The target is a DUF302 domain-containing protein from Archaea.

Target sequence: MKALIEAIKEKLEKRGFEVILNDTLEGISGIQHRFDLLARKEEIVICVDIPNPSFMLPAVYGKAIDLPWVKVLVPVKEENPCSYDHTIDNLSMISYKDVEDLTRKFERKLKEFLYG

Starting nanobody, numbered sequentially along the chain: DVQLVESGGGLVNPGGSLRLSCAASGRTFSAYAMGWFRQAPGKEREFVVAIYGRIVTGDAVSLEGRFTISRDNAKNTVYLQINSLRPEDTAVYYCASRDDWRTGLSPRADRYGYWGQGTLVTVSS

Co-folded model of the target and the binder:
Amino acid sequence: MKALIEAIKEKLEKRGFEVILNDTLEGISGIQHRFDLLARKEEIVICVDIPNPSFMLPAVYGKAIDLPWVKVLVPVKEENPCSYDHTIDNLSMISYKDVEDLTRKFERKLKEFLYG
Amino acid sequence: DVQLVESGGGLVNPGGSLRLSCAASGRTFSAYAMGWFRQAPGKEREFVVAIYGRIVTGDAVSLEGRFTISRDNAKNTVYLQINSLRPEDTAVYYCASRDDWRTGLSPRADRYGYWGQGTLVTVSS
């Protein structure tokens, strides 16, 4: 977990994002939503949740719906694949093998946010 | 140090249109949520619409799509286009801004830290 977060943080900082670990964002409902990582550059806001044994897909859907301006990213190990509802435009799950694989896939996703 | 100034209010006939402007000074507001509220005589202030980046939220059911928010980041200005004006739209319209990027779109007035002084819209009956 720490290695994943540090790798993501490094990529974001190289691209000029301000990064805060283990903090909350307030949703439209007024609920404070906790993420492992928050990042901002201008109007682009990216939040990352790394699944733990208590991970619940409906909970991350709730976060993404309540935070429509936020890009919500969820790294998921390939050995524990998760089908999810692609109609939530601001939610992305990134399937990965190891930290290096996640780093490459995250970089590709980040370029889509910055240049797409 | 941050100031918001509304303009564009006035007297209009029913069915008419107005474009309200909110000029922001101080900081670049592109990274913060901006919203429009209104207060009719004898009523509580109510949420109209808000924008953060390109994402908009508003009370679409009660406003029937007649209110459109936009922003011009180069001019540090937010707009409210009001179409098909009705007498019940008569109110003082306020522009508001959040003061922290970790806070975003909200329909609640107490979530906004900066406020303009308002611009009056009167729709004749």
């Amino acid at each position: 977990m720490k290695a994943l977060i540090e790798a993501i943080k490094e990529k974001l900082e190289k691209r000029g994002f301000e990064v805060i670990l283990n903090d909350t964002l307030e949703g439209i409902s007024g609920i404070q939503h906790r993420f492992d990582l928050l990042a901002r550059k201008e109007e682009i806001v990216i939040c990352v949740d790394i699944p733990n044994p208590s991970f619940m897909l409906p909970a991350v859907y709730g976060k993404a719906i309540d935070l429509p301006w936020v890009k919500v990213l969820v790294p998921v190990k390939e050995e524990n694949p998760c089908s999810y509802d692609h109609t939530i435009d601001n939610l992305s799950m990134i399937s990965y093998k190891d930290v290096e694989d996640l780093t490459r896939k995250f970089e590709r996703k980040l370029k889509e946010f910055l240049y797409g | 140090d941050v100031q918001l100034v509304e303009s564009g209010g006035g007297l209009v006939n029913p069915g008419g249109s107005l474009r309200l402007s909110c000029a922001a000074s101080g900081r670049t507001f592109s990274a913060y949520a901006m919203g429009w509220f209104r207060q009719a005589p004898g009523k509580e202030r109510e949420f109209v619409v808000a924008i953060y980046g390109r994402i908009v939220t508003g009370d679409a059911v009660s406003l029937e799509g007649r209110f459109t928010i936009s922003r011009d980041n180069a001019k540090n200005t937010v707009y409210l286009q009001i179409n098909s004006l009705r007498p019940e739209d008569t109110a003082v319209y306020y522009c508001a801004s959040r003061d922290d990027w970790r806070t975003g779109l909200s329909p609640r007035a107490d979530r906004y830290g900066y406020w303009g002084q308002g611009t009056l819209v009167t729709v004749s009956s």

All structures and binding effects here are computed, not measured, and may be mistaken.

## Trial 1: I55R and T103I

Mutating the nanobody with I55R in CDR2 and T103I in CDR3 is predicted to weaken binding. R55 keeps isoleucine's packing against target P68 and W69, adding a hydrogen bond to the P68 backbone and a salt bridge to target D89. However, I103 loses threonine's faint contact with target E26, and binder L105 leaves target I28. The new polar bonds may not repay those losses, and the starting design remains the parent sequence, the best so far on which each trial builds.

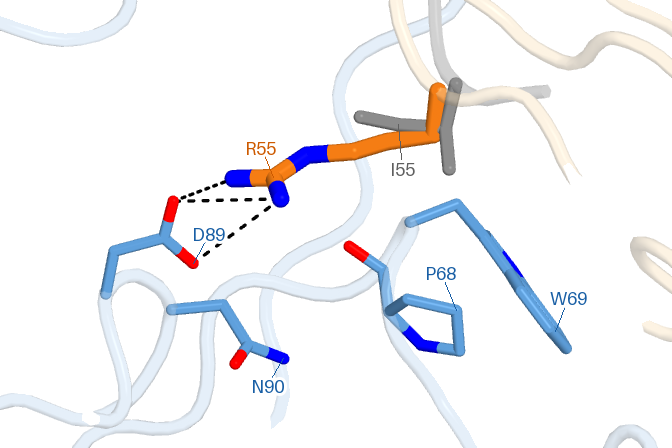
I55R beside target P68, W69, D89 and N90, with the old side chain gray, the new one orange and target residues blue. These views use one predicted model apiece and draw its polar contacts as dashes; a bond that most other predictions lack is treated as absent in the text.

## Trial 2: S30D and G104L

With S30D in CDR1 and G104L in CDR3, predicted affinity is much lower. S30 originally grazes target E43, and G104 grazes target E26 and W69. The variant has no reliable pose, but aspartate might repel E43, or leucine might crowd the loop.

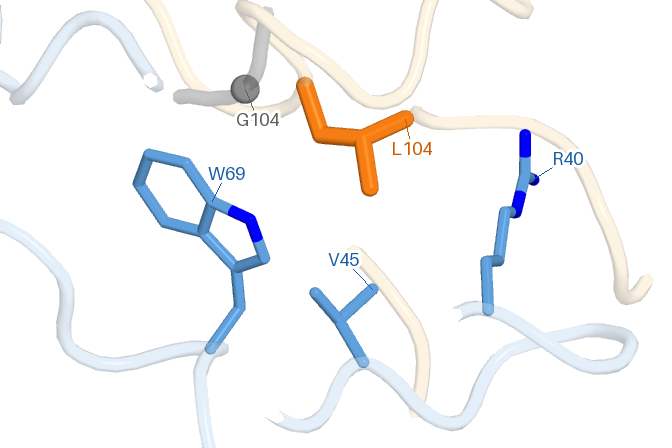
G104L with target R40, V45 and W69.

## Trial 3: G53L and P107F

G53L in CDR2 and P107F in CDR3 are computed to be strongly unfavorable. In the parent sequence, G53 lightly touches target E43 and P107 lightly touches target I28. The variant cannot be placed with confidence. Glycine and proline both shape the backbone, so bulky replacements could distort these loops.

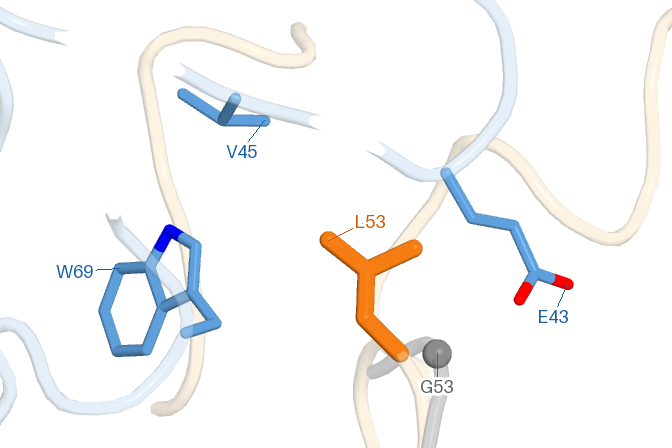
G53L near target E43, V45 and W69.

## Trial 4: Y52M and G104L

Combining Y52M in CDR2 with G104L is predicted to impair binding severely, and the pose is uncertain. Methionine removes a ring that packs against target V45 and W69. G104L has now accompanied large losses with different partners, which casts suspicion on it without clearing Y52M.

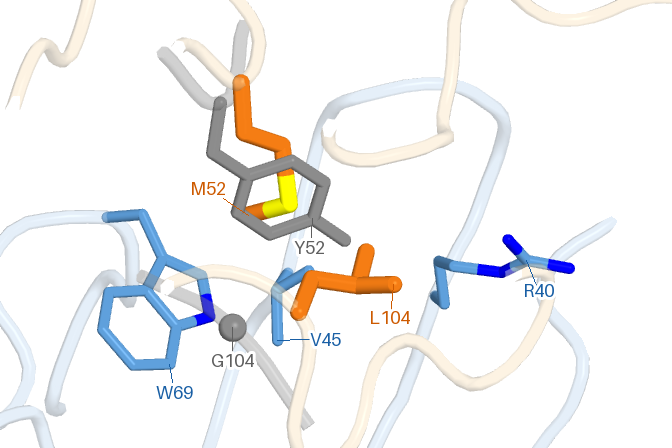
Y52M and G104L with target R40, V45 and W69.

## Trial 5: G104T and L105I

Predicted affinity is lower with G104T and L105I, neighbors in CDR3. T104 packs against target E26 and forms a backbone hydrogen bond with it, but I105 loses leucine's hold on target I28 and W69. Binder R102 gains packing on target L38, while binder Y52 and R111 lose theirs on target V45 and E26. Isoleucine branches nearer the backbone than leucine, which may alter its reach.

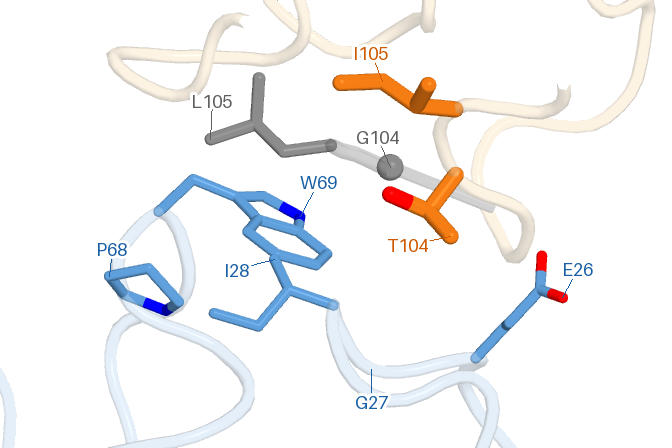
G104T and L105I among target E26, G27, I28, P68 and W69.

## Trial 6: R102Y and T103W

The CDR3 pair R102Y and T103W is predicted to weaken binding greatly. R102 normally forms a salt bridge with target D23, packs on target L25 and bonds backbone to backbone with target E26, which T103 only brushes. No trustworthy pose emerges, though tyrosine cannot supply the charge and tryptophan adds considerable bulk.

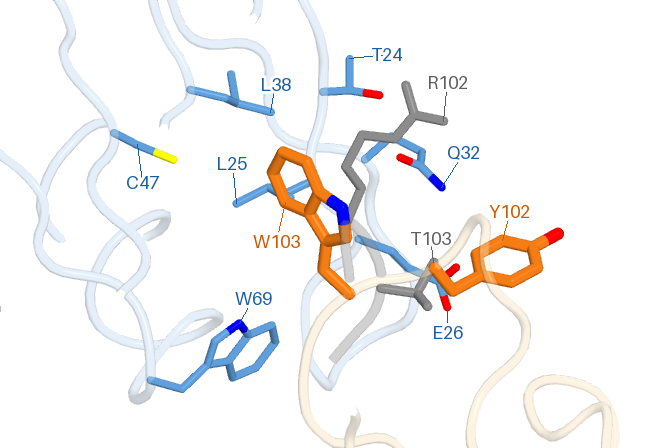
R102Y and T103W, overlaid on the earlier pose, with target T24, L25, E26, L38 and W69.

## Trial 7: G53S and L105Y

G53S with L105Y is computed to be unfavorable. S53 packs on target W69, whereas glycine only skimmed target E43. Y105 keeps leucine's contact with target I28 but loses W69. Binder A31 and R102 gain packing on target R40 and L38, while binder Y52 and R111 again lose theirs on target V45 and E26. The interface appears to rearrange without benefit.

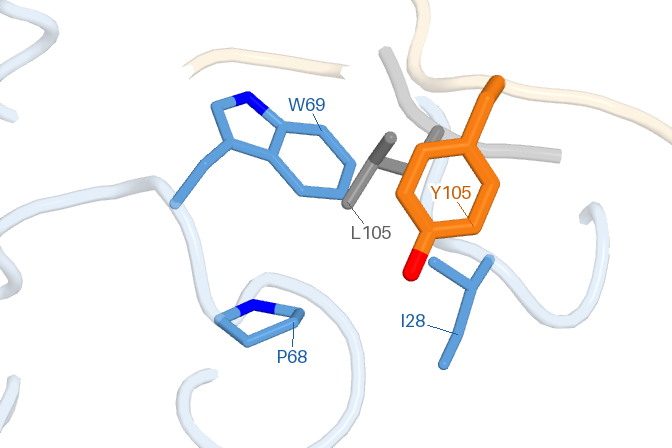
L105Y beside target I28, P68 and W69.

## Trial 8: I55D and W101F

I55D and W101F give a far lower predicted affinity and no dependable pose. Aspartate puts a charge where isoleucine lay against target P68 and W69. Phenylalanine is smaller than the CDR3 tryptophan, which spans target I20, L38, A39 and R40. Either mutation could cost nonpolar packing.

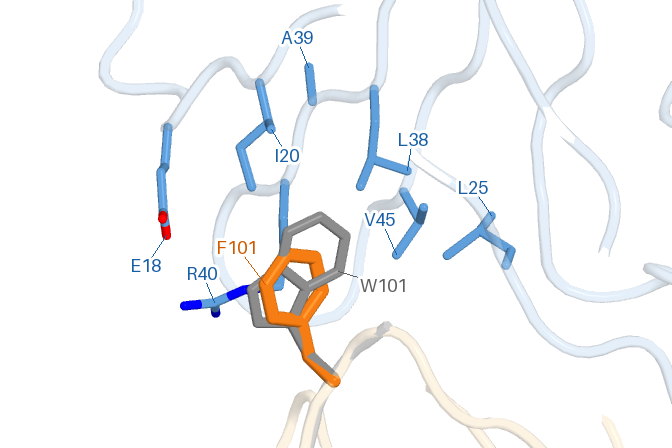
W101F with target I20, L25, L38, A39 and R40.

## Trial 9: R102H and R111Y

Replacing CDR3 arginines through R102H and R111Y is predicted to impair binding. The variant's placement is uncertain, but the original side chains form salt bridges with target D23 and E26, respectively. Histidine is shorter and mostly neutral, and tyrosine is uncharged, so both probably suit these acids less well.

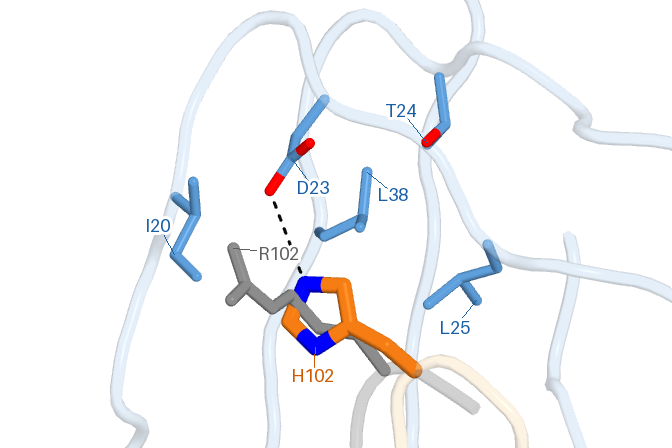
R102H near target I20, D23, T24, L25 and L38.

## Trial 10: R102G and G104E

Predicted affinity is much lower for R102G with G104E, and no convincing pose is found. Glycine removes the side chain that reaches target D23 and L25, while glutamate brings negative charge near target E26. Both plausibly make CDR3 a poorer match for this acidic strand.

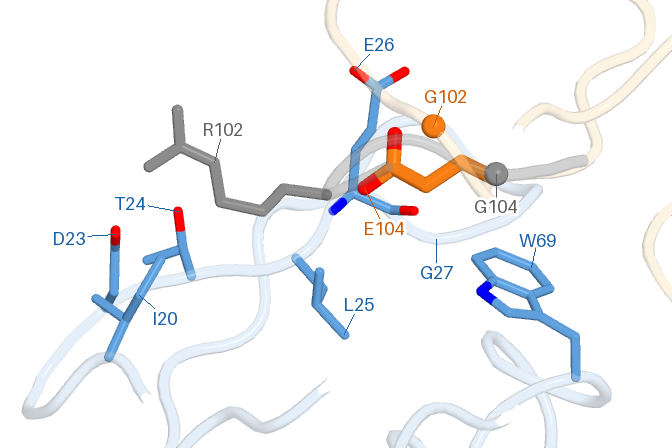
R102G and G104E, overlaid on the earlier pose, with target D23, T24, L25, E26 and W69.

## Trial 11: Y32L and G58L

Y32L in CDR1 and G58L in CDR2 are predicted to improve binding. Neither original residue contacts the target consistently, nor does L32, but L58 packs against target I28. Binder L105 releases I28, and binder W101 gains target E18. Leucine against isoleucine is a good hydrophobic match and may explain the gain, though neither mutation is tested alone. This variant becomes the parent sequence.

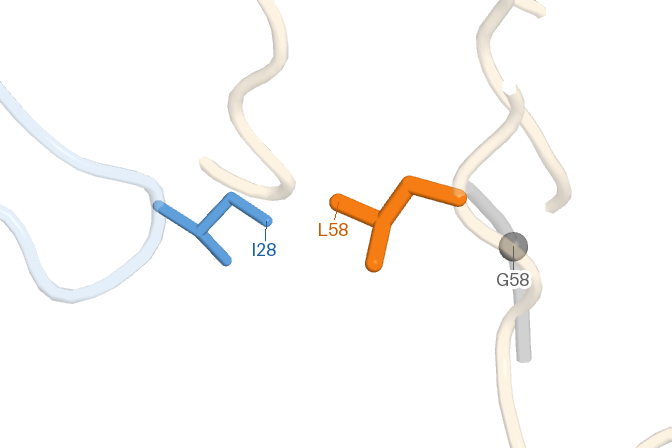
G58L beside target I28.

## Trial 12: L32I and L105V

L32I and L105V lower predicted affinity. I32 newly packs on target E43, and V105 touches target I28 as well as leucine's partner, target W69. Binder R54 gains a salt bridge and a backbone hydrogen bond with E43 as binder Y52 loses that residue, and binder W101 gains target L25. These mostly added contacts do not explain the decline.

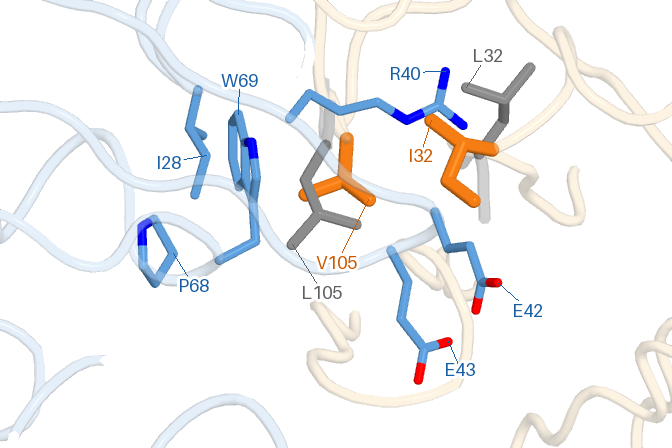
L105V and L32I with target I28, R40, E42, E43, P68 and W69.

## Trial 13: A31K and G104F

A31K in CDR1, paired with G104F, is computed to be highly unfavorable. A31 packs on target E42, and G104 now grazes only target W69. Lysine could in principle pair with E42, but the pose is too uncertain to tell, and either larger side chain might lack room.

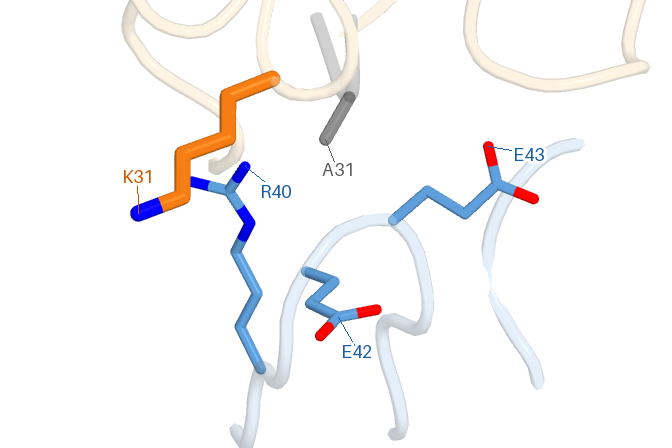
A31K, overlaid on the earlier pose, near target R40, E42 and E43.

## Trial 14: G104N and P107R

G104N and P107R are predicted to weaken binding substantially. N104 packs on target W69 more than glycine does, while R107, like proline, just brushes target I28. Binder W101 trades target E18 for V45, and binder R102 and T103 gain contacts with target E26. The contacts leave the loss unexplained, though loop strain is possible.

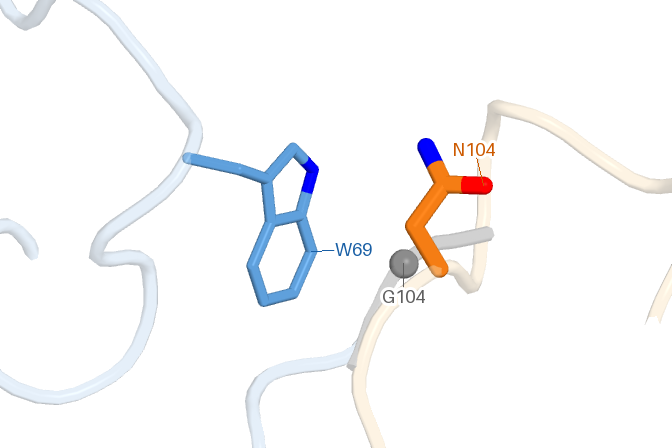
G104N beside target W69.

## Trial 15: L32I and G104V

With L32I and G104V, predicted affinity is lower. Position 32 stays clear of the target, and V104 turns glycine's light touch on target W69 into packing. Binder W101 exchanges target E18 for L25 and L38, and binder R102 gains a backbone hydrogen bond with target E26. Again, added contacts do not account for the result.

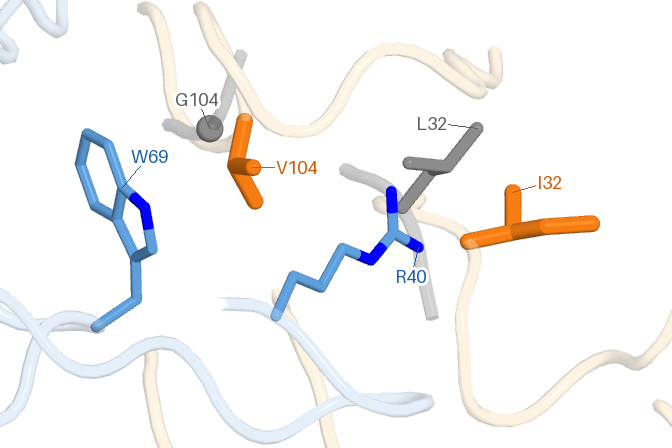
G104V and L32I with target R40 and W69.

## Trial 16: L32I and G104R

L32I with G104R is predicted to impair binding sharply, leaving no credible pose. This variant differs from the previous one only at position 104, so arginine is less favorable there than valine. A long, charged side chain may fit poorly beside target W69.

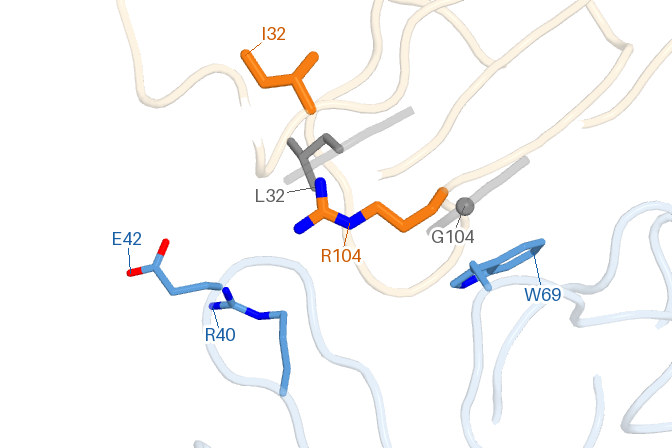
G104R and L32I with target R40, E42 and W69.

## Trial 17: L32D and P107I

Predicted affinity is far lower after L32D and P107I. Position 32 still makes no lasting target contact, and I107 skims target I28 as proline does. Binder W101 even gains packing on target L25, L38 and A39. The cause may lie within the nanobody, in an awkward charge or the loss of proline's rigidity.

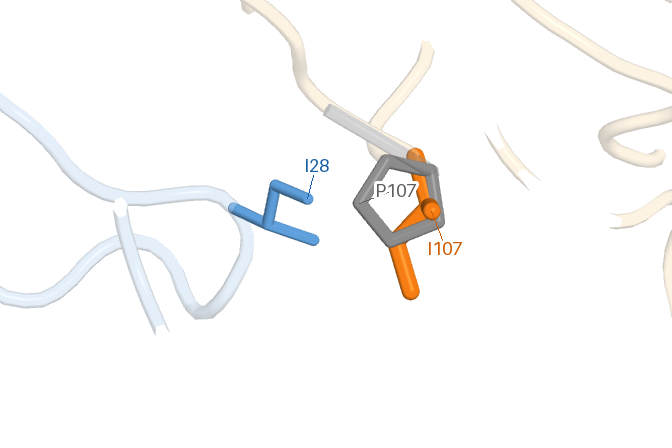
P107I near target I28.

## Trial 18: I55N and T103N

I55N and T103N are predicted to strengthen binding. I55 no longer contacts the target steadily in the parent sequence, T103 only grazes target W69, and neither asparagine makes a stable contact. Binder L32 gains packing on target E43, and binder W101 loses target E18. The contacts offer no clear explanation, though asparagine may suit exposed loop positions. Both mutations are kept.

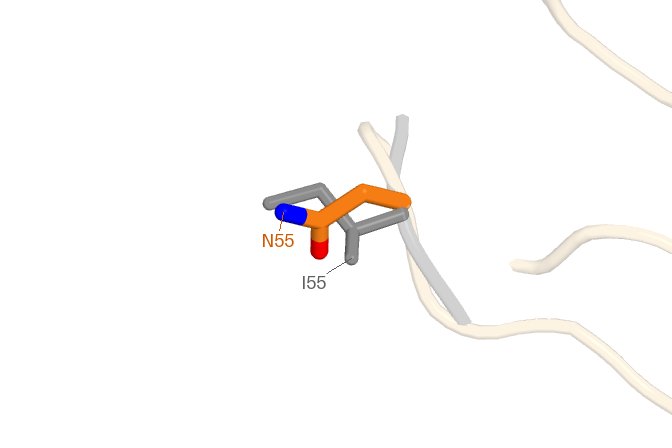
I55N, with no target residue close enough to be drawn.

## What the predictions favor

The best design carries Y32L, I55N, G58L and T103N. Its predicted affinity is much higher than the starting nanobody's, and its interface is modelled with moderate confidence.

Final sequence: DVQLVESGGGLVNPGGSLRLSCAASGRTFSALAMGWFRQAPGKEREFVVAIYGRNVTLDAVSLEGRFTISRDNAKNTVYLQINSLRPEDTAVYYCASRDDWRNGLSPRADRYGYWGQGTLVTVSS

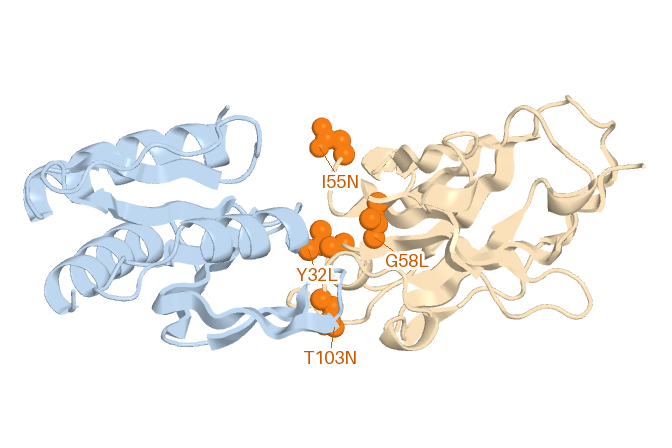
The final complex, with the target pale blue, the binder pale orange and side chains that differ from the start as orange spheres.

The predictions favor positive charge facing the target's acidic strand: binder R102 pairs with D23 and hydrogen-bonds to the T24 backbone, while binder R98 and R111 pair with E26. A large aromatic, binder W101, covers target L38 and R40.

The target's loops call for hydrophobic and aromatic partners. Binder L58 and P107 meet target I28, binder Y52, V56 and L105 surround target W69, and binder L32 and Y52 rest against target E43. Asparagine is accommodated at binder positions 55 and 103, which make no steady contact.

Because mutations come in pairs, individual effects remain uncertain. Still, the predictions argue against replacing binder G104, especially with long or bulky side chains, and against changing G53, R102, L105 or P107. Every variant that adds an acidic residue is also computed to be strongly unfavorable, and extra contacts alone are no reliable sign of higher predicted affinity.